# Side-chain replacements in a minibinder against an Imm33 domain protein

The site on this target, an Imm33 domain-containing immunity protein from Actinomycetes, poses a problem of mixed chemistry. Its strands carry aliphatic and aromatic side chains close to charged ones, and its loops are rich in amides and acids. A binder has to cover apolar surface without stripping water from polar groups that it cannot pair.

Target sequence: MTQRPEYLEGAGGVIASRRILDGTARLAWAVRERSVNPQDNGWRFFSDADDDEYLNDASNLAVADFNTVARIEPAVIGIYSLPVGADLQLVRDGDRRRWVDNHTGAEVAL

Starting minibinder, 64 residues: NANLSTISFKVMLELLLQFIELYPEEFSDEVVEESVRTFAEMFRDDPNGEEHIREFYEEYRRRQ

Predicted complex (target, then binder):
Amino acid sequence: MTQRPEYLEGAGGVIASRRILDGTARLAWAVRERSVNPQDNGWRFFSDADDDEYLNDASNLAVADFNTVARIEPAVIGIYSLPVGADLQLVRDGDRRRWVDNHTGAEVAL
Amino acid sequence: NANLSTISFKVMLELLLQFIELYPEEFSDEVVEESVRTFAEMFRDDPNGEEHIREFYEEYRRRQ
Repeated sequence: MTQRPEYLEGAGGVIASRRILDGTARLAWAVRERSVNPQDNGWRFFSDADDDEYLNDASNLAVADFNTVARIEPAVIGIYSLPVGADLQLVRDGDRRRWVDNHTGAEVAL
Repeated sequence: NANLSTISFKVMLELLLQFIELYPEEFSDEVVEESVRTFAEMFRDDPNGEEHIREFYEEYRRRQ
């Protein structure tokens, strides 16, 4: 008997906009970069309010466990296994969430 | 012009300090040095890279 939890055990750490973590803006953009240390799973999560200036100030970003972000936005669980180079926009359509691949403009099949 | 390198070398080194704080038992001096080397390779075009690395190690040692 196997139960699928709402988190991924051992998923590692990510970099996220503090606006996502404190709830002042919504996760809108996810990229997976090459991991830079053994605890970094490569995911970077940015909000719909973040611009380049905001993202280049370390006080505006935080390292968090992947599952901390997943509790805030469960849609990230579905993209976890996508390879380095993933560059995705999170689109909200009513109650539904869809990931759009920024390279192709197409919805990601999950 | 989506730029996956939006986060600068200096900021990535500051975030490495946050990784170390969050997972202190996973970051020996050797792991830290390897992580900095990985960052330096990724951001090899940064003209201030050596200064950023020096500032990182000053803070890393202060926290030890």

All structures and binding changes described here are computed, not measured. Every replacement is made in the binder, and each variant is compared with the parent, meaning the best design up to that point.

## 1. F19Y, V31R, F39W and E41W

With F19Y, V31R, F39W and E41W, predicted binding weakens. In the binder's first helix, Tyr19 adds a hydrogen bond to target Asp40 but loses the contacts that phenylalanine makes with target Gly13 and Asn37. In the second helix, Arg31 and Trp39 still meet target Pro38 and Val36, respectively, while Trp41 only grazes target Arg34. The hydroxyl may displace a well-seated ring, although no single replacement can be blamed.

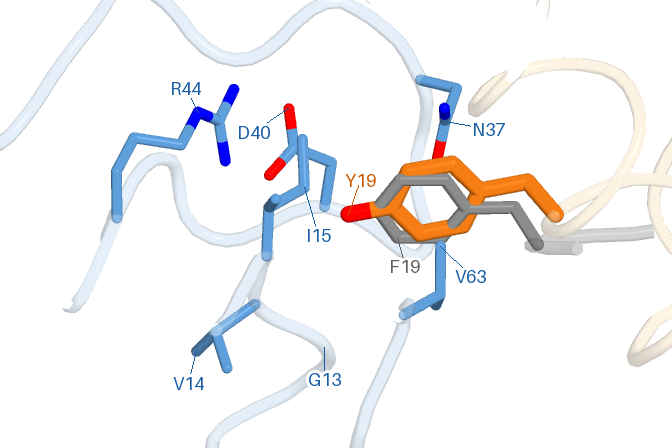
F19Y near target Gly13, Asn37 and Asp40, with the old side chain gray, the new one orange and target residues blue. Each close-up shows one of several predicted models, with close polar atoms joined by dashes; the text counts only contacts that most of the models share.

## 2. N3Y, F19I and E26K

The N3Y, F19I and E26K variant shows much poorer predicted binding. Binder Ile19 retains target Asn37, Gln39 and Val63 but no longer reaches Gly13, Ile15 or Asp40. In the binder's loops, Tyr3 gains contact with target Glu33, and Lys26 largely withdraws from target Gln39. One plausible cause is that a short, branched side chain cannot cover the surface spanned by a flat ring.

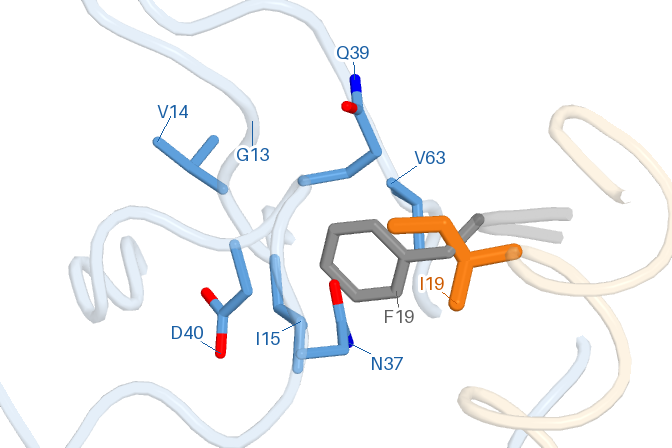
F19I among target Gly13, Ile15, Asn37, Gln39, Asp40 and Val63.

## 3. V11Y, E14W and F27S

Following V11Y, E14W and F27S, the modelled complex is less stable. Binder Tyr11 forms a hydrogen bond to the backbone of target Ala58 but gives up valine's contacts with target Asn56 and Asp57. Binder Trp14 leaves target Ala58 and finds only glancing contacts, while Ser27 loses nearly all the packing against target Asn37 and Gln39. The added hydrogen bonding apparently fails to offset these losses.

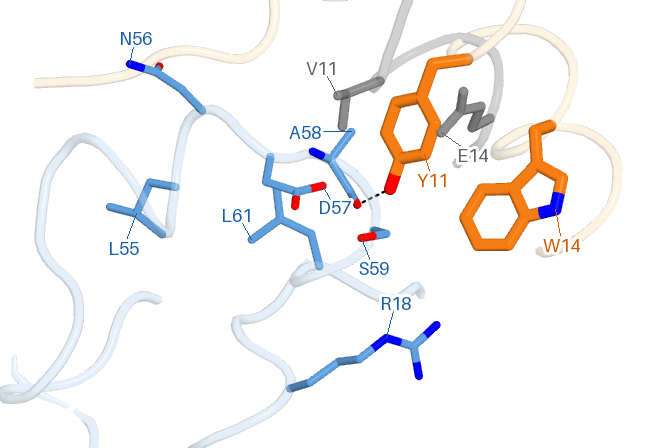
V11Y and E14W near target Arg18, Asn56, Asp57, Ala58 and Leu61.

## 4. F19K

All told, the F19K variant is predicted to bind the target more weakly. Binder Phe19 spans target Gly13, Ile15 and Val63 on the strands and Asn37, Gln39 and Asp40 in a loop. Lysine keeps only target Val63 and a hydrogen bond to Asn37, and forms no salt bridge with Asp40. This single replacement suggests that broad coverage matters more here than a positive charge near an acid.

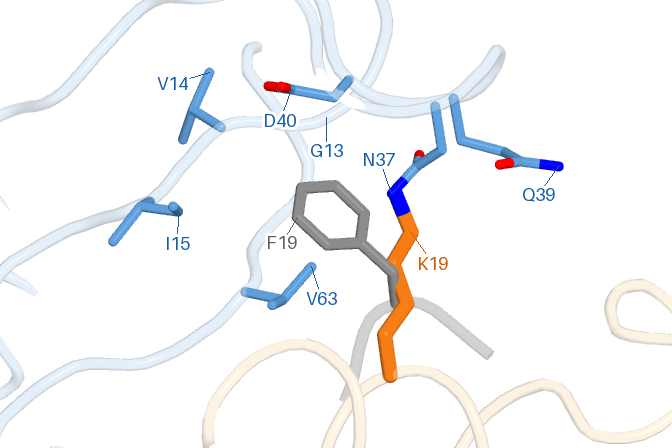
F19K with target Ile15, Asn37, Asp40 and Val63.

## 5. F27A

Once F27A is in the sequence, affinity is expected to be lower. Phe27, in the loop between the binder's helices, lies against target Asn37 and Gln39, whereas alanine makes no lasting contact. Binder Leu16 and Phe19 also lose touch with target Asn37 and Gln39, respectively. Flat amide groups can pack against aromatic rings, which may explain why this polar loop suits phenylalanine.

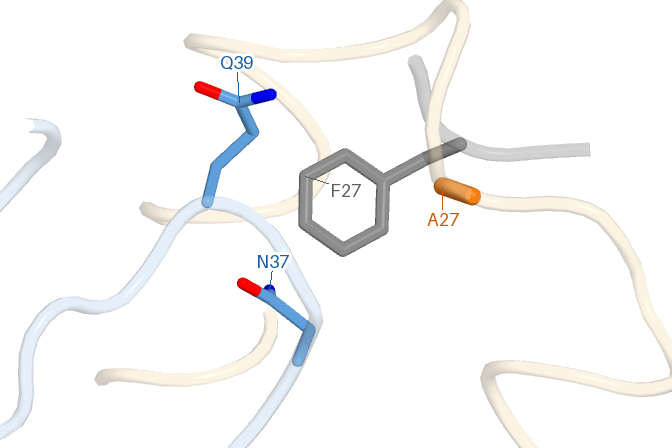
F27A beside target Asn37 and Gln39.

## 6. M12R, E14D, L22H and Y23L

With M12R, E14D, L22H and Y23L, computed binding weakens. Binder Arg12 exchanges methionine's packing on target Ile15 and Val36 for a salt bridge to Glu33, but it also approaches the like charge of target Arg44. Binder His22 loses most of leucine's contact with target Val63 and Ala64, Leu23 loses target Gly13, and Asp14 stays on target Ala58. Both repulsion and reduced packing could contribute.

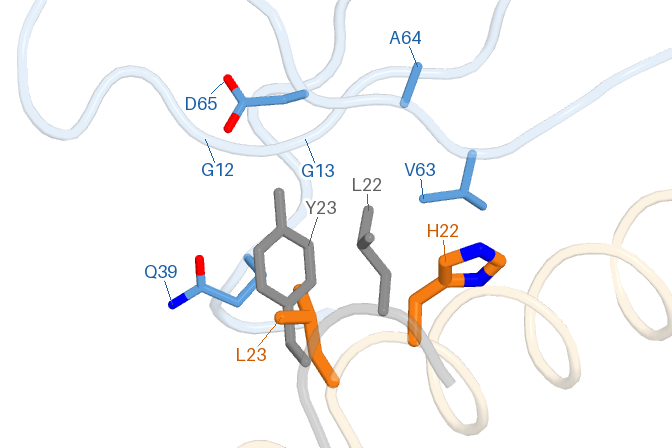
Y23L and L22H near target Gly13, Gln39, Val63 and Ala64.

## 7. N3V, V11I, F19R and Y23H

The N3V, V11I, F19R and Y23H variant shows far poorer predicted binding. The binder cannot be placed reliably, so there are no new contacts to explain the result. In the parent, Phe19 and Tyr23 both cover target Gly13 and Gln39, and replacing them together may remove much of that support.

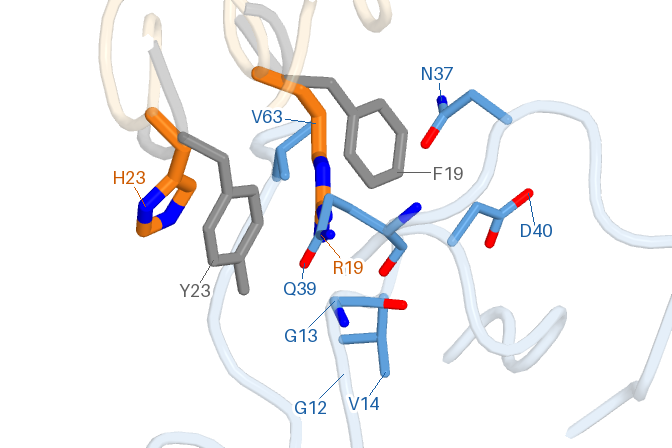
F19R and Y23H laid onto the parent's pose, near target Gly13, Gln39 and Asp40.

## 8. L15R

Following L15R, the complex is predicted to be less stable. Leu15, in the binder's first helix, sits on an aliphatic patch formed by target Ile15, Leu61 and Val63. Arginine keeps the first two but loses Val63, and binder Ser8, Met12 and Glu14 also shed contacts. Its hydrocarbon stem can partly imitate leucine, but the charged tip probably suits this apolar surface poorly.

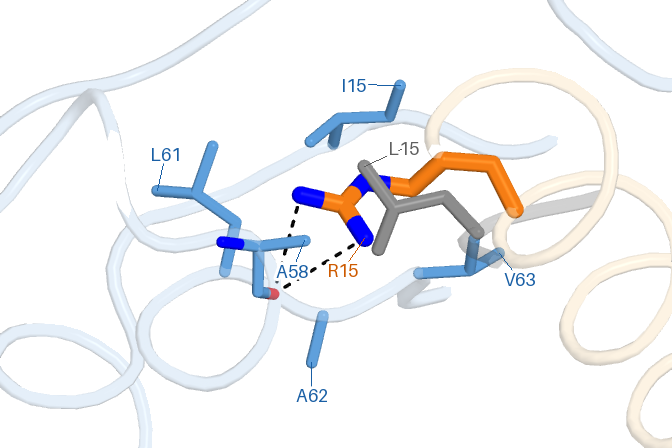
L15R against target Ile15, Leu61 and Val63.

## 9. I7F

The I7F variant is predicted to bind the target much more strongly. Ile7, in the binder's N-terminal loop, contacts target Phe46 and Leu61. Phenylalanine keeps both and extends to target Ile15 and Arg44. The larger ring appears to fill space on the strands that isoleucine leaves open, outweighing contacts lost by binder Leu16 and Met42. This variant replaces the starting design as the parent.

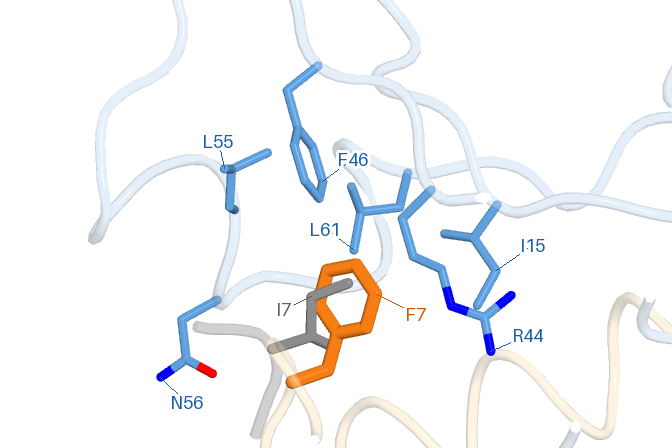
I7F among target Ile15, Arg44, Phe46 and Leu61.

## 10. L4G, T6I, M12A and E26S

Once L4G, T6I, M12A and E26S are in the sequence, predicted affinity is higher. Binder Ile6 loses threonine's side-chain hydrogen bond to target Glu33 but keeps the backbone one, and its packing spreads from target Phe46 to Trp29, Val31 and Glu33. Binder Ser26 adds a hydrogen bond to target Gln39.

Binder Ala12 gives up target Ile15 and Val36, while Gly4, like leucine in this parent, only brushes target Glu33. The gains at positions 6 and 26 are plausible contributors, though neither is tested alone. All four replacements are carried forward.

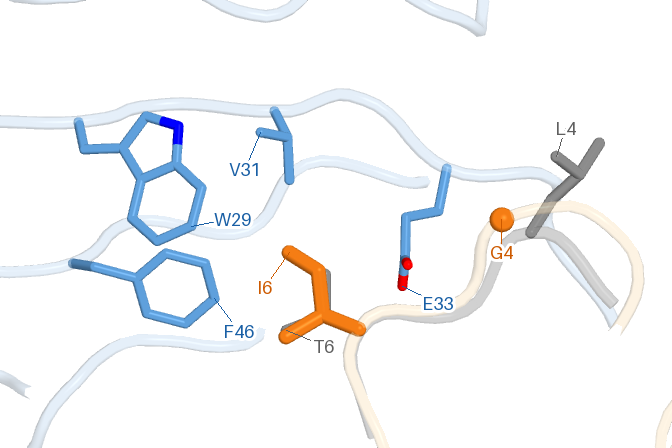
T6I and L4G near target Trp29, Val31, Glu33 and Phe46.

## 11. E14H, Q18N and Y23E

With E14H, Q18N and Y23E, predicted binding weakens sharply. In this parent, binder Tyr23 forms hydrogen bonds to target Asp65 and the Gly13 backbone. Glutamate trades these and the ring's packing for a hydrogen bond to target Gln39. Binder Asn18, shorter than glutamine, loses the hydrogen bonds to the backbone of target Leu61 and Val63. Since binder His14 still meets target Ala58, the other two replacements are the likelier causes.

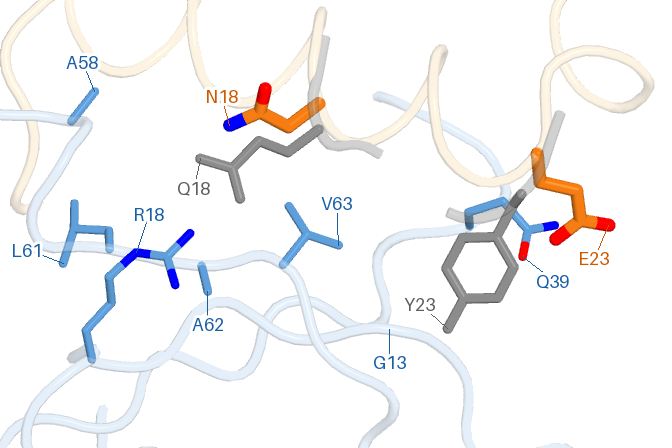
Y23E and Q18N with target Gly13, Gln39, Leu61 and Val63.

## 12. E14G

The E14G variant shows poorer computed binding. Binder Glu14 rests against target Ala58, which glycine scarcely reaches, and binder Tyr23 loses its hydrogen bond to target Asp65. Glycine also has a low helix propensity, so the cost may reflect both lost packing and a looser first helix.

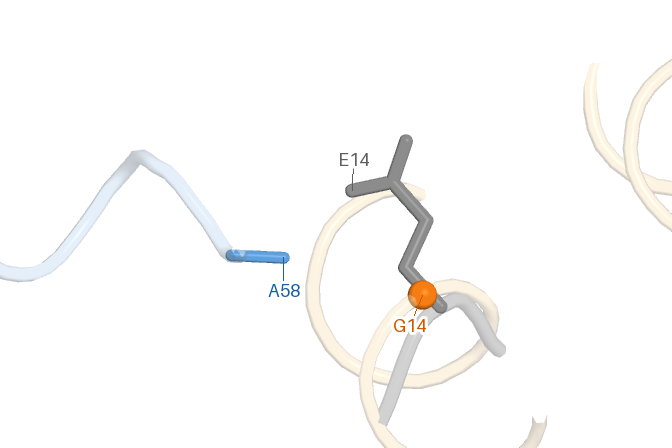
E14G beside target Ala58.

## 13. L15D, F19W and Y23S

Following L15D, F19W and Y23S, the modelled complex is far less stable. Binder Asp15 loses target Leu61 and brings a carboxylate to the apolar target Ile15. Binder Ser23 loses tyrosine's hydrogen bonds and nearly all its packing. Binder Trp19 keeps most of phenylalanine's contacts, exchanging target Ile15 for Val14, so this combination says little about tryptophan alone.

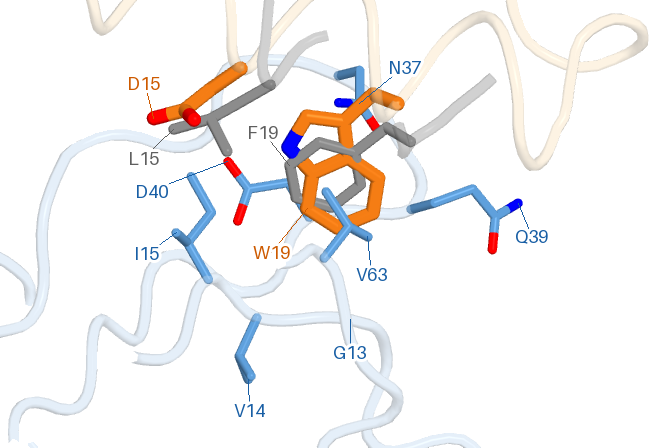
F19W and L15D near target Val14, Ile15, Asn37 and Val63.

## 14. E14V, Q18M and F39L

All told, the E14V, Q18M and F39L variant is predicted to bind the target more strongly. Binder Met18 gives up glutamine's hydrogen bonds and lies along target Ala62 and Val63. Binder Val14 and Leu39 keep the existing contacts with target Ala58 and Val36, respectively. Apolar side chains at positions 14 and 18 may be cheaper to bury against these small residues, but the contributions cannot be separated. All three replacements enter the parent.

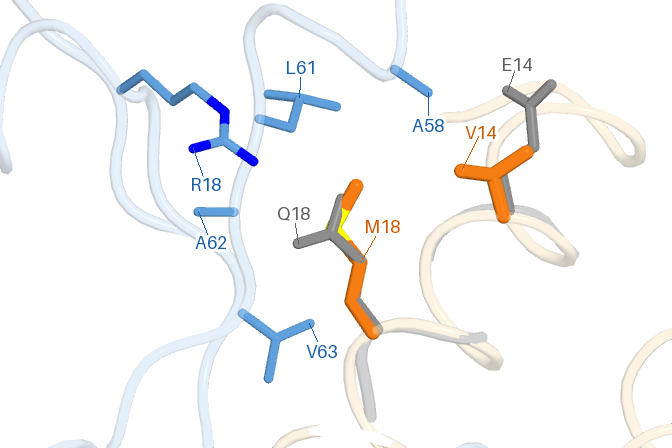
Q18M and E14V with target Ala58, Ala62 and Val63.

## 15. V14I

Once V14I is in the sequence, predicted affinity is essentially unchanged. Both side chains rest on target Ala58, and the extra carbon of isoleucine finds no new partner. Valine seems large enough for this contact and remains in the parent.

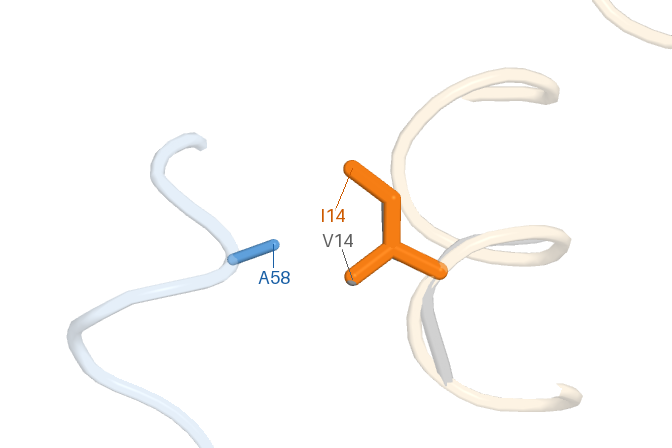
V14I beside target Ala58.

## 16. I6F

With I6F, predicted binding holds about steady. Binder Phe6 keeps target Trp29 and Phe46, exchanges Val31 for Leu55, and preserves the backbone hydrogen bond to target Glu33. This surface appears to accept either an aliphatic or an aromatic side chain. The parent retains Ile6.

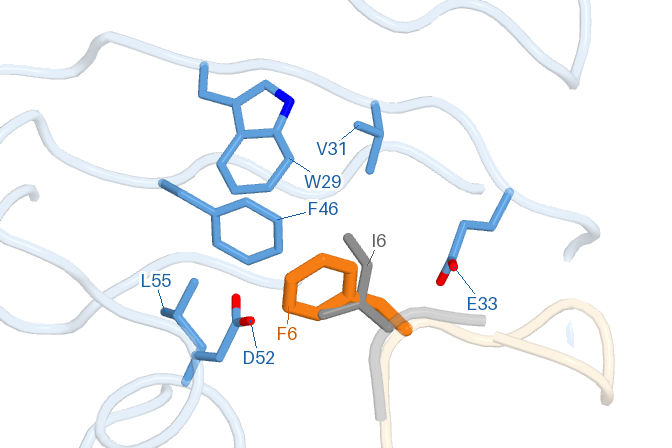
I6F among target Trp29, Val31, Glu33, Phe46 and Leu55.

## 17. M18W, Y23L and S35I

The M18W, Y23L and S35I variant shows much poorer predicted binding. Its position on the target is uncertain, so any explanation is tentative. Leucine cannot reproduce the hydrogen bonds from binder Tyr23 to target Gly13 and Asp65, and tryptophan may be too bulky where binder Met18 meets target Ala62 and Val63. Binder Ser35 only skirts the target in the parent.

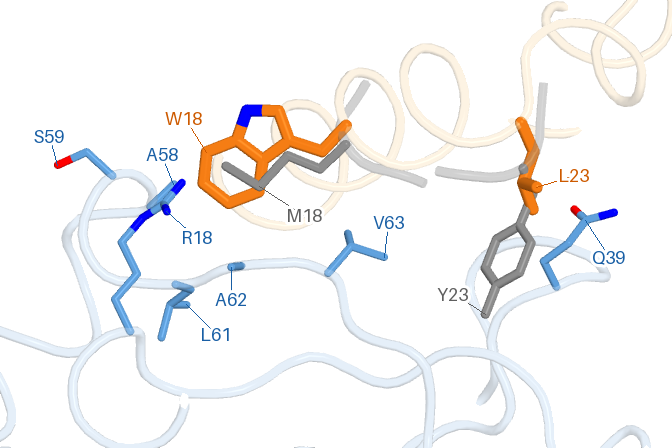
M18W and Y23L near target Gln39, Ala62 and Val63.

## 18. S5M, F7D and F27L

Following S5M, F7D and F27L, the complex is expected to be less stable. Binder Asp7 abandons target Ile15, Arg44, Phe46 and Leu61 for a faint contact with Asn56. Binder Leu27 keeps target Gln39 but loses Asn37 and Pro38. Binder Met5 gains packing on target Trp29, Glu33 and Phe46, apparently too little to compensate for the two missing rings.

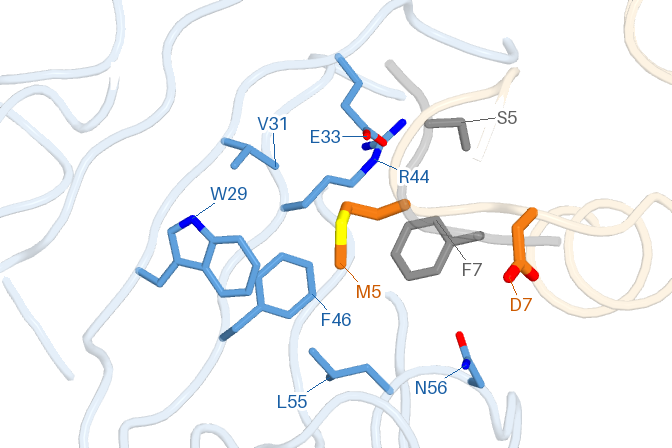
F7D and S5M with target Trp29, Glu33, Arg44, Phe46 and Asn56.

## The best design and the preferences of the site

Variant 14 is the best design, with far stronger predicted binding than the starting design and a confidently modelled interface. It carries L4G, T6I, I7F, M12A, E14V, Q18M, E26S and F39L.

Final sequence: NANGSIFSFKVALVLLLMFIELYPESFSDEVVEESVRTLAEMFRDDPNGEEHIREFYEEYRRRQ

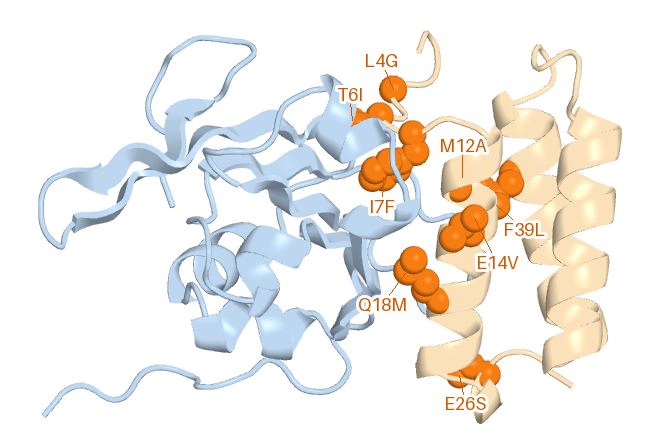
The whole final complex, with the target pale blue, the binder pale orange and side chains that differ from the start as orange spheres.

The predictions favor apolar coverage of the target's strands and aromatic rings against its polar loop. The clearest evidence comes from single replacements, which support binder Phe7 on target Ile15, Arg44, Phe46 and Leu61, with binder Leu15 alongside. They also support binder Phe19 bridging the strands and the loop, and binder Phe27 against target Asn37 and Gln39. Binder position 6 accepts isoleucine or phenylalanine, and position 14 accepts valine or isoleucine.

Less direct evidence, from combined replacements, favors binder Tyr23, which offers both packing and hydrogen bonds, together with Met18 along target Ala62 and Val63 and Ser26 at target Gln39.

The predictions disfavor arginine at binder position 15, lysine at 19, alanine at 27 and glycine at 14. Combinations that put an acid at 7, 15 or 23 also fare worse. At this site, a new hydrogen bond or salt bridge generally does not rescue predicted binding when one of the central aromatic rings is lost.